Biochemist: Let's follow an antibody Fv against Immunity protein 53 from Cohaesibacter. The target chain, possibly one domain of the protein, is:
MNVSKIEAWFKDRCDGDWEHQGGITIETTDNPGWYILIEFDDLKHGVDSTIKERNILRSDSDFIMFNYQKEAQSLEISCGVNNLSEALEIFLGLED
The starting heavy and light variable domains are:
VH: DVQLQESGPGLVKPSQSLSLTCTVTGYSNTSRYRLNWIRQFPGNKLEWMGYISPSGRLLYNPSLKSRISITRDTSKNQFFLQLNSVTTEDTATYYCAITRRMIMYWGQGTLVTVSA VL: DIVLTQSPTIMSVSPGEKVTLTCSASSSDIGNSIYWYQQKPGSSPKVWIYSATMLASGVPARFSGSGSGTSYSLTISSMEAEDAASYFCLQYSSFPLTFGGGTKLELK

Here is the predicted structure of the unmutated complex.
């Protein structure tokens, strides 16, 4: 996973307004693993609601779970400790 | 280690406003989490009332429509509920909760009785 | 709104018996976004099972979660006295977030 893809995603969506009330939060979890919250603007950004069909469960430590919430204009991702890059690539592939 | 504590009046008259404060301790920054209010009616039915998101976005249960207002003060690790035009049907135990990674961590709850 | 139905409302179980609590959803589009909360009298709900199958920290191994589509379950392999409580399911797939009506599990 090249971090510049995340940078490009964010840069392409900045309009002087959205980035003050939306964006991406990435944090570690104590399970361990990663949690990602993406808050988007449906009028400016599309998120494919079928992303939850891309959920992956290989083991307790090798998983990716997508939770798309149209009403909240948000996508939440939980994943295992080694799944951060894979999860973001899936997300970016659906956005692109 | 996270502790949430609700505070506010336990008795409110019909047609007035219910105002509650949630104080969060054990975290250095609550602005990273969804901050929710939930209530539990007599008979134990639970209702999610709404939240304020990390970016400050509000989402309310449609059942409460324009009666509800949620605000926060991140410098004090506090967030607030206001419920307007209450009736006796708003009598419930009110909980604040933070959502961390889609899991809710609940406060201790405070009973609010609405009666004349 | 997604309606979650928990039946029965009250269940009495002898020590050592297997317990299965069910949560039925009005939508098949919930996936793993079902969460179980345990509530003892006088206390607030505590997360017990998250993402349909994952045990919260400190939850005894006798608990398990399962299900998909419209049917989800919380199972206790062998009932213990400390397991007596009310159990609520929550869907976190669609807003408003909604809870089941709860099942009160009693020790007989």
């Amino acid at each position: 996973m090249n971090v510049s893809k995340i940078e490009a995603w964010f840069k392409d969506r900045c309009d002087g307004d959205w980035e003050h009330q939306g964006g991406i939060t990435i944090e570690t979890t104590d399970n361990p693993g990663w949690y990602i919250l993406i808050e988007f603007d449906d009028l400016k950004h599309g998120v494919d609601s079928t992303i939850k069909e891309r959920n992956i469960l290989r083991s307790d430590s090798d998983f990716i779970m997508f939770n798309y919430q149209k009403e909240a204009q948000s996508l939440e991702i939980s994943c295992g400790v080694n799944n951060l890059s894979e999860a973001l690539e899936i997300f970016l592939g659906l956005e692109d | 280690d996270v502790q949430l504590q609700e505070s506010g009046p336990g008795l409110v008259k019909p047609s007035q406003s219910l105002s509650l404060t949630c104080t969060v301790t054990g975290y250095s920054n609550t602005s990273r989490y969804r901050l929710n209010w939930i209530r539990q009616f007599p008979g134990n039915k639970l209702e999610w009332m709404g939240y304020i998101s990390p970016s400050g976005r509000l989402l309310y249960n449609p059942s409460l429509k324009s009666r509800i207002s949620i605000t926060r003060d991140t410098s004090k690790n506090q967030f607030f509920l206001q419920l307007n035009s209450v009736t006796t049907e708003d009598t419930a135990t009110y909980y604040c909760a933070i959502t961390r990674r889609m899991i809710m961590y609940w406060g201790q709850g405070t009973l609010v009785t609405v009666s004349a | 709104d997604i309606v979650l139905t928990q039946s029965p409302t009250i269940m009495s179980v002898s020590p050592g018996e297997k317990v299965t609590l069910t949560c039925s959803a009005s939508s098949s589009d919930i996936g793993n976004s079902i969460y179980w909360y345990q509530q003892k009298p006088g206390s607030s709900p505590k997360v017990w099972i998250y993402s349909a199958t994952m045990l919260a920290s400190g939850v005894p191994a006798r608990f398990s979660g399962s299900g998909s589509g419209t049917s989800y379950s919380l199972t206790i392999s062998s009932m213990e006295a400390e397991d007596a409580a009310s159990y609520f399911c929550l869907q976190y797939s669609s807003f408003p977030l909604t809870f089941g009506g709860g099942t009160k599990l009693e020790l007989k």
Residues are numbered sequentially along each chain. How does this design sit?

Structural biologist: Both chains lie across the target's strands and reach the helix at Glu71 and Ala72. Heavy Arg32 and Arg34 in CDR-H1 and Arg101 in CDR-H3 pair with target Glu27, Glu76 and Asp30. CDR-H2 runs along target Gln21, Leu37 and Glu39, while light Tyr92 and Phe95 in CDR-L3 cover target Gln69. Structures and outcomes alike are computed, not measured: a model judges whether a change helps, hurts or leaves binding alone, and real binding is unknown.

Biochemist: Start in CDR-H2 with heavy Arg57Ser. The arginine side chain hydrogen-bonds to the backbone of target Gln21, Phe40 and Gln73 and lies against Glu39. What does serine do?

Structural biologist: The mutation is predicted to be damaging, so the starting design stays the running best. The model gives no reliable placement for Ser57. Serine is probably too short to replace the arginine's several contacts.

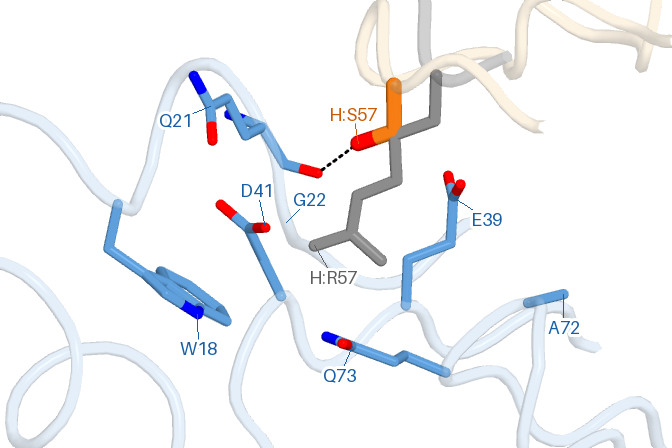
Close-up of heavy Arg57Ser, with the old side chain in gray, the new one in orange and target residues, including Gln21, Glu39 and Gln73, in blue. Dashes in these pictures mark polar contacts in a single prediction; a bond that most other predictions lack is treated as absent in the text.

Biochemist: Next, a double mutant: heavy Arg34Lys/Ser55Thr. Arg34, in CDR-H1, hydrogen-bonds to target Gln69 and Ser74 and forms a salt bridge with Glu76. Ser55, in CDR-H2, touches Gln21 and bonds to Glu39 through both backbone and side chain.

Structural biologist: This mutant scores below the running best, which is unchanged. Neither new side chain is placed with confidence, so the contacts don't explain the drop. Both substitutions are conservative, and nothing here separates their effects.

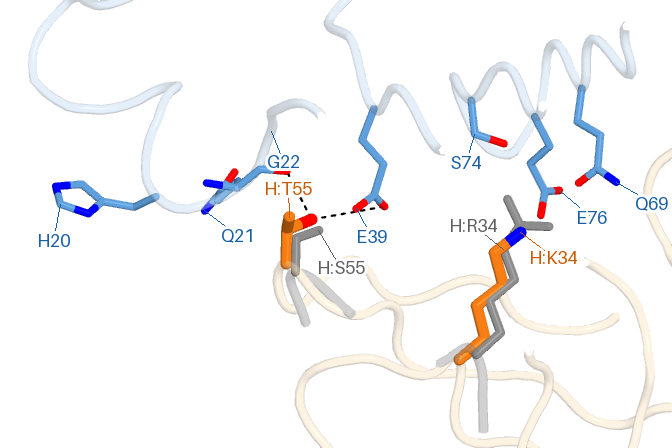
Close-up of heavy Arg34Lys and Ser55Thr, with target residues including Gln21, Glu39, Gln69, Ser74 and Glu76.

Biochemist: On the light chain, consider Asn32Asp/Phe95Trp. Asn32 in CDR-L1 rests on target Met65, and Phe95 in CDR-L3 covers Gln69, Glu71 and Ala72.

Structural biologist: Predicted affinity decreases, and the running best stands. Again there is no dependable position for either new residue. A negative charge beside a methionine and a bulkier ring near the helix could each be unwelcome, but the pair can't be untangled.

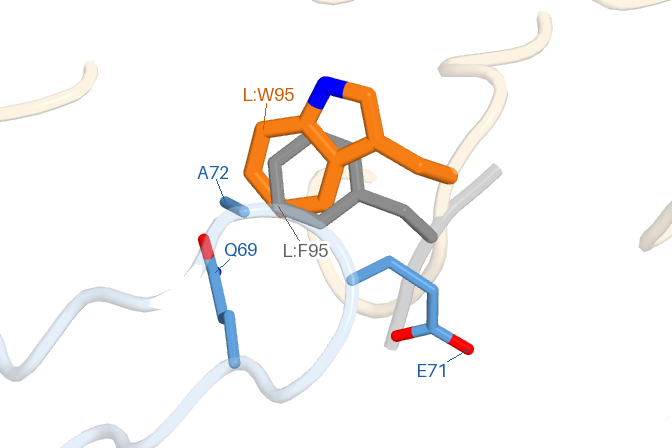
Close-up of light Phe95Trp from the double mutant, with target Gln69, Glu71 and Ala72.

Biochemist: Light Ser33Thr is a smaller step. Ser33, also in CDR-L1, only just reaches target Asn67.

Structural biologist: It is predicted to be tolerated, with no real change, so it isn't carried forward. Thr33 now rests against Asn67, but light Tyr50 loses its hydrogen bond to target Asn31. The gain and the loss may roughly cancel.

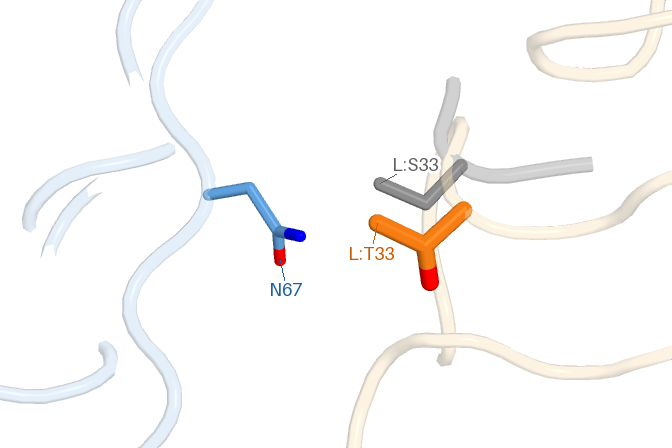
Close-up of light Ser33Thr beside target Asn67.

Biochemist: Back in CDR-H2, heavy Leu59 sits against target Glu71 and Ala72. What about Leu59Gly?

Structural biologist: The glycine mutant comes out behind in the prediction and is dropped. Its local arrangement is uncertain, but glycine has no side chain to cover Ala72, which probably leaves a gap.

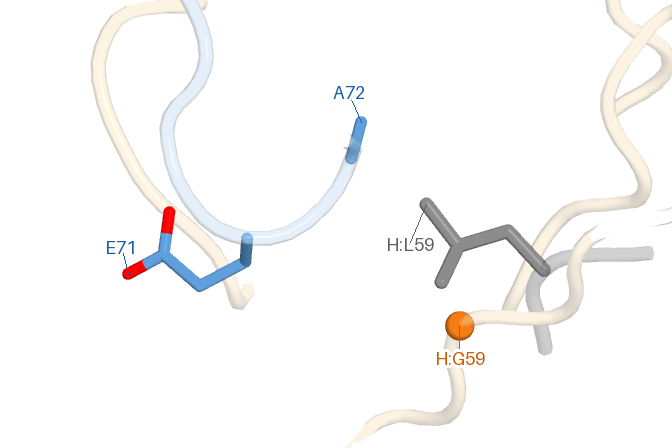
Close-up of heavy Leu59Gly, with target Glu71 and Ala72.

Biochemist: In the same loop, heavy Ser53 hydrogen-bonds to target Glu39. Histidine could also form hydrogen bonds, so consider Ser53His.

Structural biologist: It is predicted to bind more weakly than the running best, which remains the start. The model doesn't settle on a pose for His53. Histidine's larger ring may simply not fit where serine does.

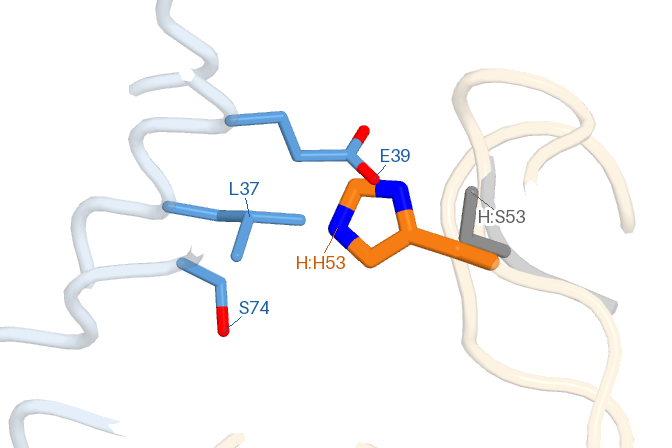
Close-up of heavy Ser53His, laid onto the earlier design's pose, with target Leu37, Glu39 and Ser74.

Biochemist: Now a double mutant that removes two arginines: heavy Arg34Phe/Arg101Gly. Arg34 has the Gln69, Ser74 and Glu76 contacts we described; Arg101 lies on target Thr29 and Tyr35 and pairs with Asp30.

Structural biologist: This pair comes out ahead in the prediction and becomes the running best. Phe34 packs on target Leu37 and Glu76, whereas Gly101 has only a marginal contact with Tyr35. An aromatic ring beside Leu37 may repay the lost polar contacts, though the two mutations arrive together and can't be credited separately.

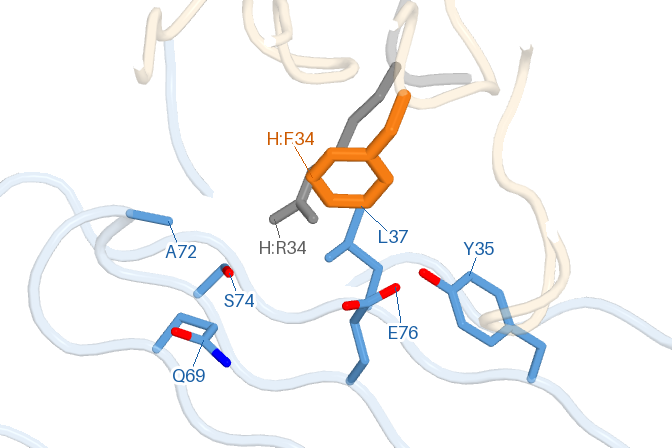
Close-up of heavy Arg34Phe, with target residues including Leu37, Gln69, Ser74 and Glu76.

Biochemist: With Phe34 and Gly101 in place, light Ser33 comes up again, as Ser33Pro. The serine still has just a slight contact with target Asn67.

Structural biologist: Predicted affinity barely moves, and the running best is kept. Pro33 holds no lasting contact with the target, and light Tyr92 no longer packs on Asn67. Since Ser33 contributed little, little was probably at stake.

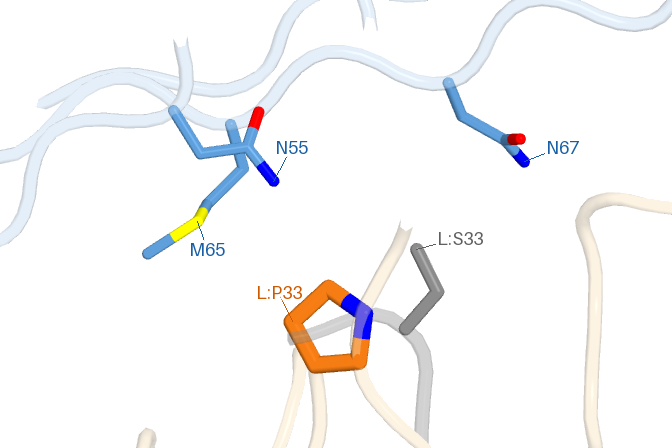
Close-up of light Ser33Pro, with target Asn55, Met65 and Asn67.

Biochemist: Its neighbor, light Asn32, touches only target Met65. Consider Asn32Tyr.

Structural biologist: Here the predicted gain is large: the mutant scores far above its predecessor and becomes the running best. Tyr32 spreads over target Asn55, Leu57 and Met65. A large aromatic side chain likely suits the nonpolar Leu57 and Met65 better than a small polar amide does.

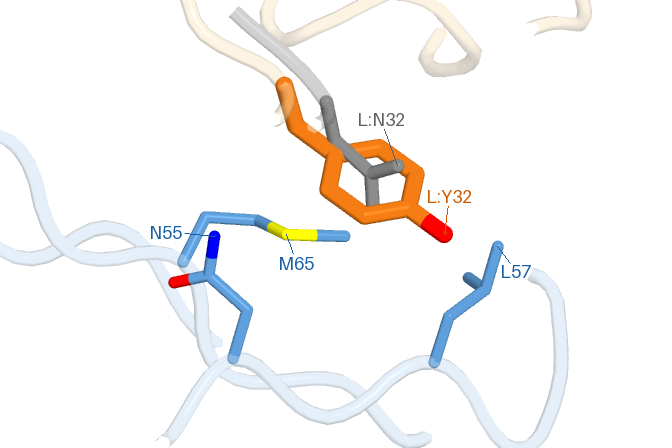
Close-up of light Asn32Tyr, with target Asn55, Leu57 and Met65.

Biochemist: The next mutant spans both chains: heavy Arg57His with light Tyr32Phe. Arg57 now hydrogen-bonds to the backbone of target Phe40 and Ala72 and packs on Ala72 and Gln73; Tyr32 has the three contacts just named.

Structural biologist: The combination is predicted to be damaging, so Arg57 and Tyr32 stay. His57 keeps one hydrogen bond, to the backbone of target Glu71, and touches Ala72. Phe32 retains all three of tyrosine's packing partners. The thinner contacts at position 57 may matter, but the test doesn't isolate either mutation.

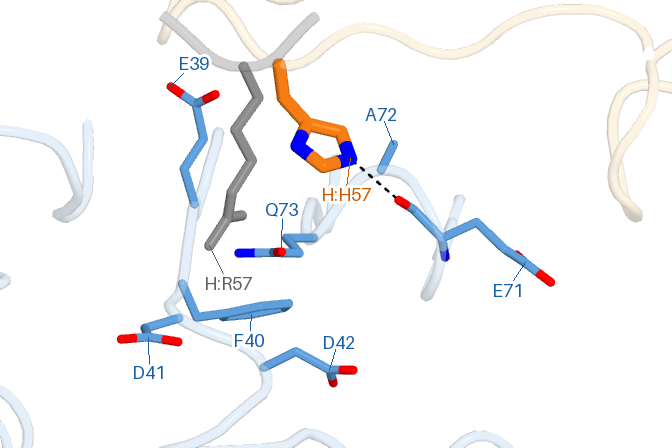
Close-up of heavy Arg57His, with target residues including Phe40, Glu71, Ala72 and Gln73.

Biochemist: What of light Ile30Leu? Ile30 is in CDR-L1 but has no steady contact with the target.

Structural biologist: It is predicted to be neutral, and the running best doesn't change. Leu30 makes no steady contact either. Swapping two similar nonpolar residues away from the interface would be expected to do little.

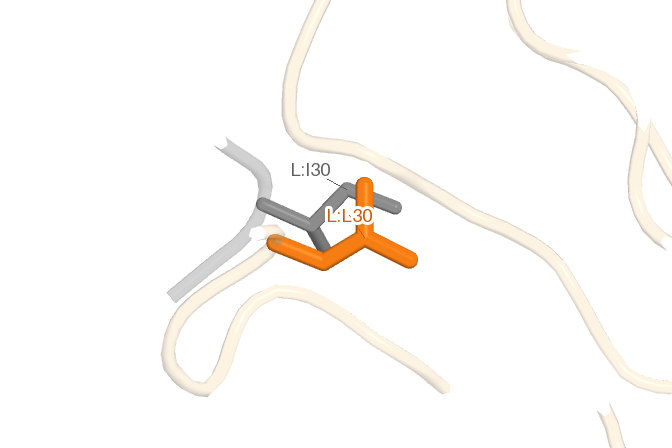
Close-up of light Ile30Leu, where no target residue is near enough to be drawn.

Biochemist: Heavy Leu59 returns, this time as Leu59Ile. The leucine still covers target Glu71 and Ala72.

Structural biologist: Isoleucine is predicted to be tolerated, level with leucine, and isn't adopted. It packs on the same two residues, probably because its size and greasiness are so similar.

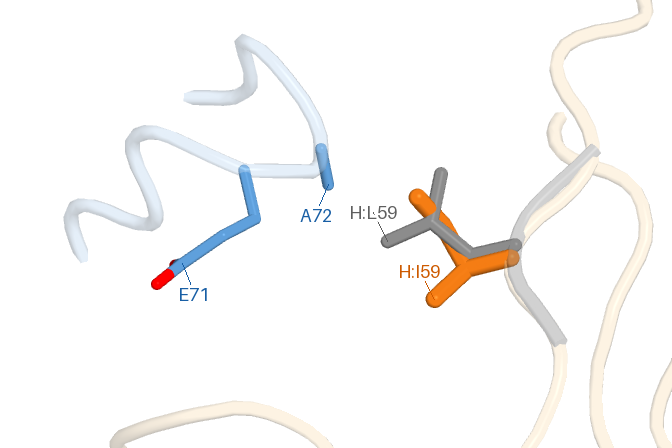
Close-up of heavy Leu59Ile, with target Glu71 and Ala72.

Biochemist: Heavy Phe34 packs on target Leu37, with the acidic Glu76 close by. Does Phe34Lys exploit that charge?

Structural biologist: Lys34 does form a salt bridge with Glu76, yet the mutant is predicted to bind far more weakly. Phe34 stays in the running best. The new ion pair apparently doesn't make up for losing the aromatic packing on Leu37.

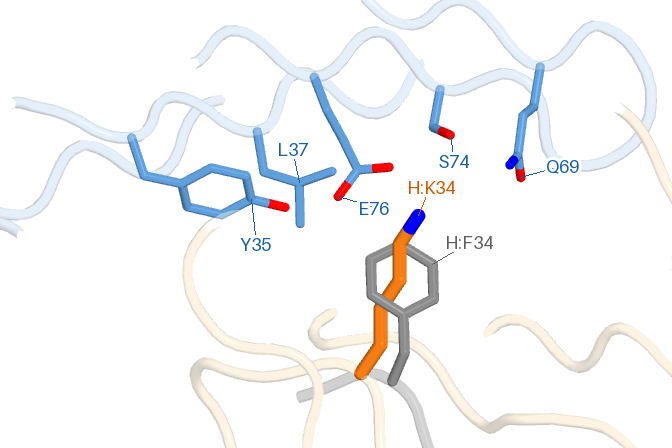
Close-up of heavy Phe34Lys, with target residues including Leu37, Gln69 and Glu76.

Biochemist: Light Ser33 now hydrogen-bonds to target Asn67. What does Ser33Asn change?

Structural biologist: The score is essentially level, so serine remains. Asn33 keeps that hydrogen bond and also packs on Asn67, while light Tyr92 gives up its own packing there. That exchange may explain the lack of a net gain.

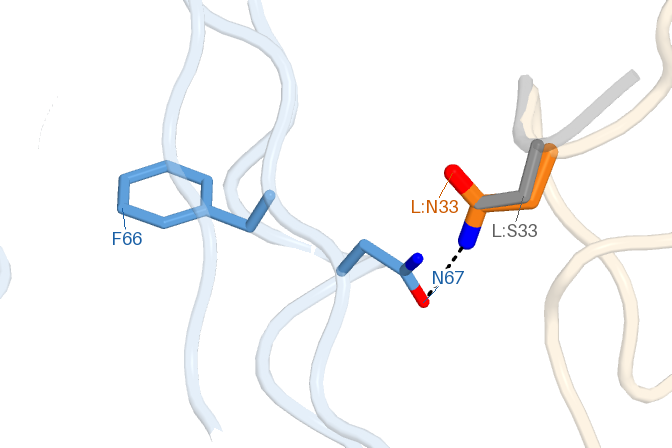
Close-up of light Ser33Asn, with target Phe66 and Asn67.

Biochemist: In CDR-H3, heavy Gly101 has only a faint contact with target Tyr35. Consider Gly101His.

Structural biologist: It is predicted to be advantageous, and it replaces the running best. His101 hydrogen-bonds to target Glu27 and packs on Thr29 and Tyr35. Elsewhere, heavy Arg100 gains a salt bridge with Asp30. Histidine probably helps by offering both a ring and a polar group where glycine has neither.

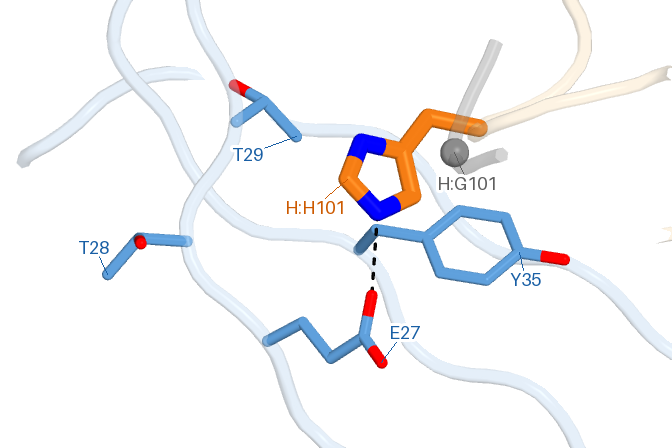
Close-up of heavy Gly101His, with target Glu27, Thr28, Thr29 and Tyr35.

Biochemist: Where does that leave the design?

Structural biologist: This is the best design overall, predicted to bind far more tightly than the start. It differs by heavy Arg34Phe, heavy Arg101His and light Asn32Tyr. Its heavy and light variable domains are:
VH: DVQLQESGPGLVKPSQSLSLTCTVTGYSNTSRYFLNWIRQFPGNKLEWMGYISPSGRLLYNPSLKSRISITRDTSKNQFFLQLNSVTTEDTATYYCAITRHMIMYWGQGTLVTVSA VL: DIVLTQSPTIMSVSPGEKVTLTCSASSSDIGYSIYWYQQKPGSSPKVWIYSATMLASGVPARFSGSGSGTSYSLTISSMEAEDAASYFCLQYSSFPLTFGGGTKLELK

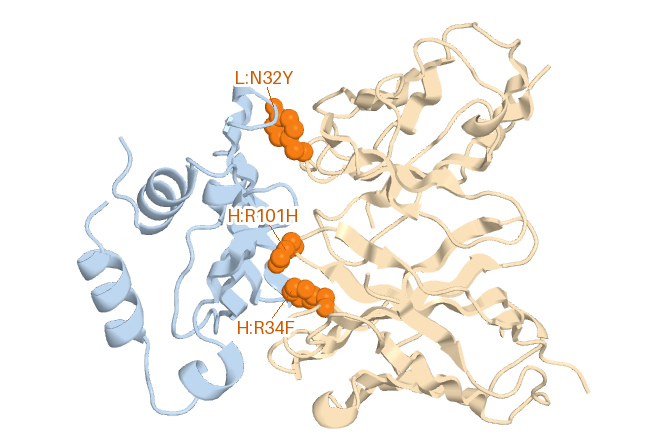
The whole final complex, with the target in pale blue, the binder in pale orange and the side chains that differ from the start as orange spheres.

Biochemist: So what does this target want from a binder?

Structural biologist: The predictions favor aromatic side chains over its nonpolar patches. At heavy 34, phenylalanine beside target Leu37 is strongly preferred to lysine, even though lysine reaches Glu76. At light 32, tyrosine over Leu57 and Met65 clearly beats asparagine; phenylalanine and aspartate appeared only in losing pairs, so their own effects remain open.

Biochemist: And CDR-H2?

Structural biologist: Keep Arg57: serine alone is worse, and histidine failed alongside another mutation. Keep Ser53 small near Glu39, and give position 59 a leucine or isoleucine to cover Ala72, not glycine. At heavy 101, histidine is favored over glycine near Glu27 and Tyr35, but it was never compared directly with the original arginine.

Biochemist: Where is there freedom?

Structural biologist: Light 33 accepts serine, threonine, proline or asparagine with little predicted change, and light 30 accepts isoleucine or leucine. The main thing to avoid is trading good packing for a single charge pair.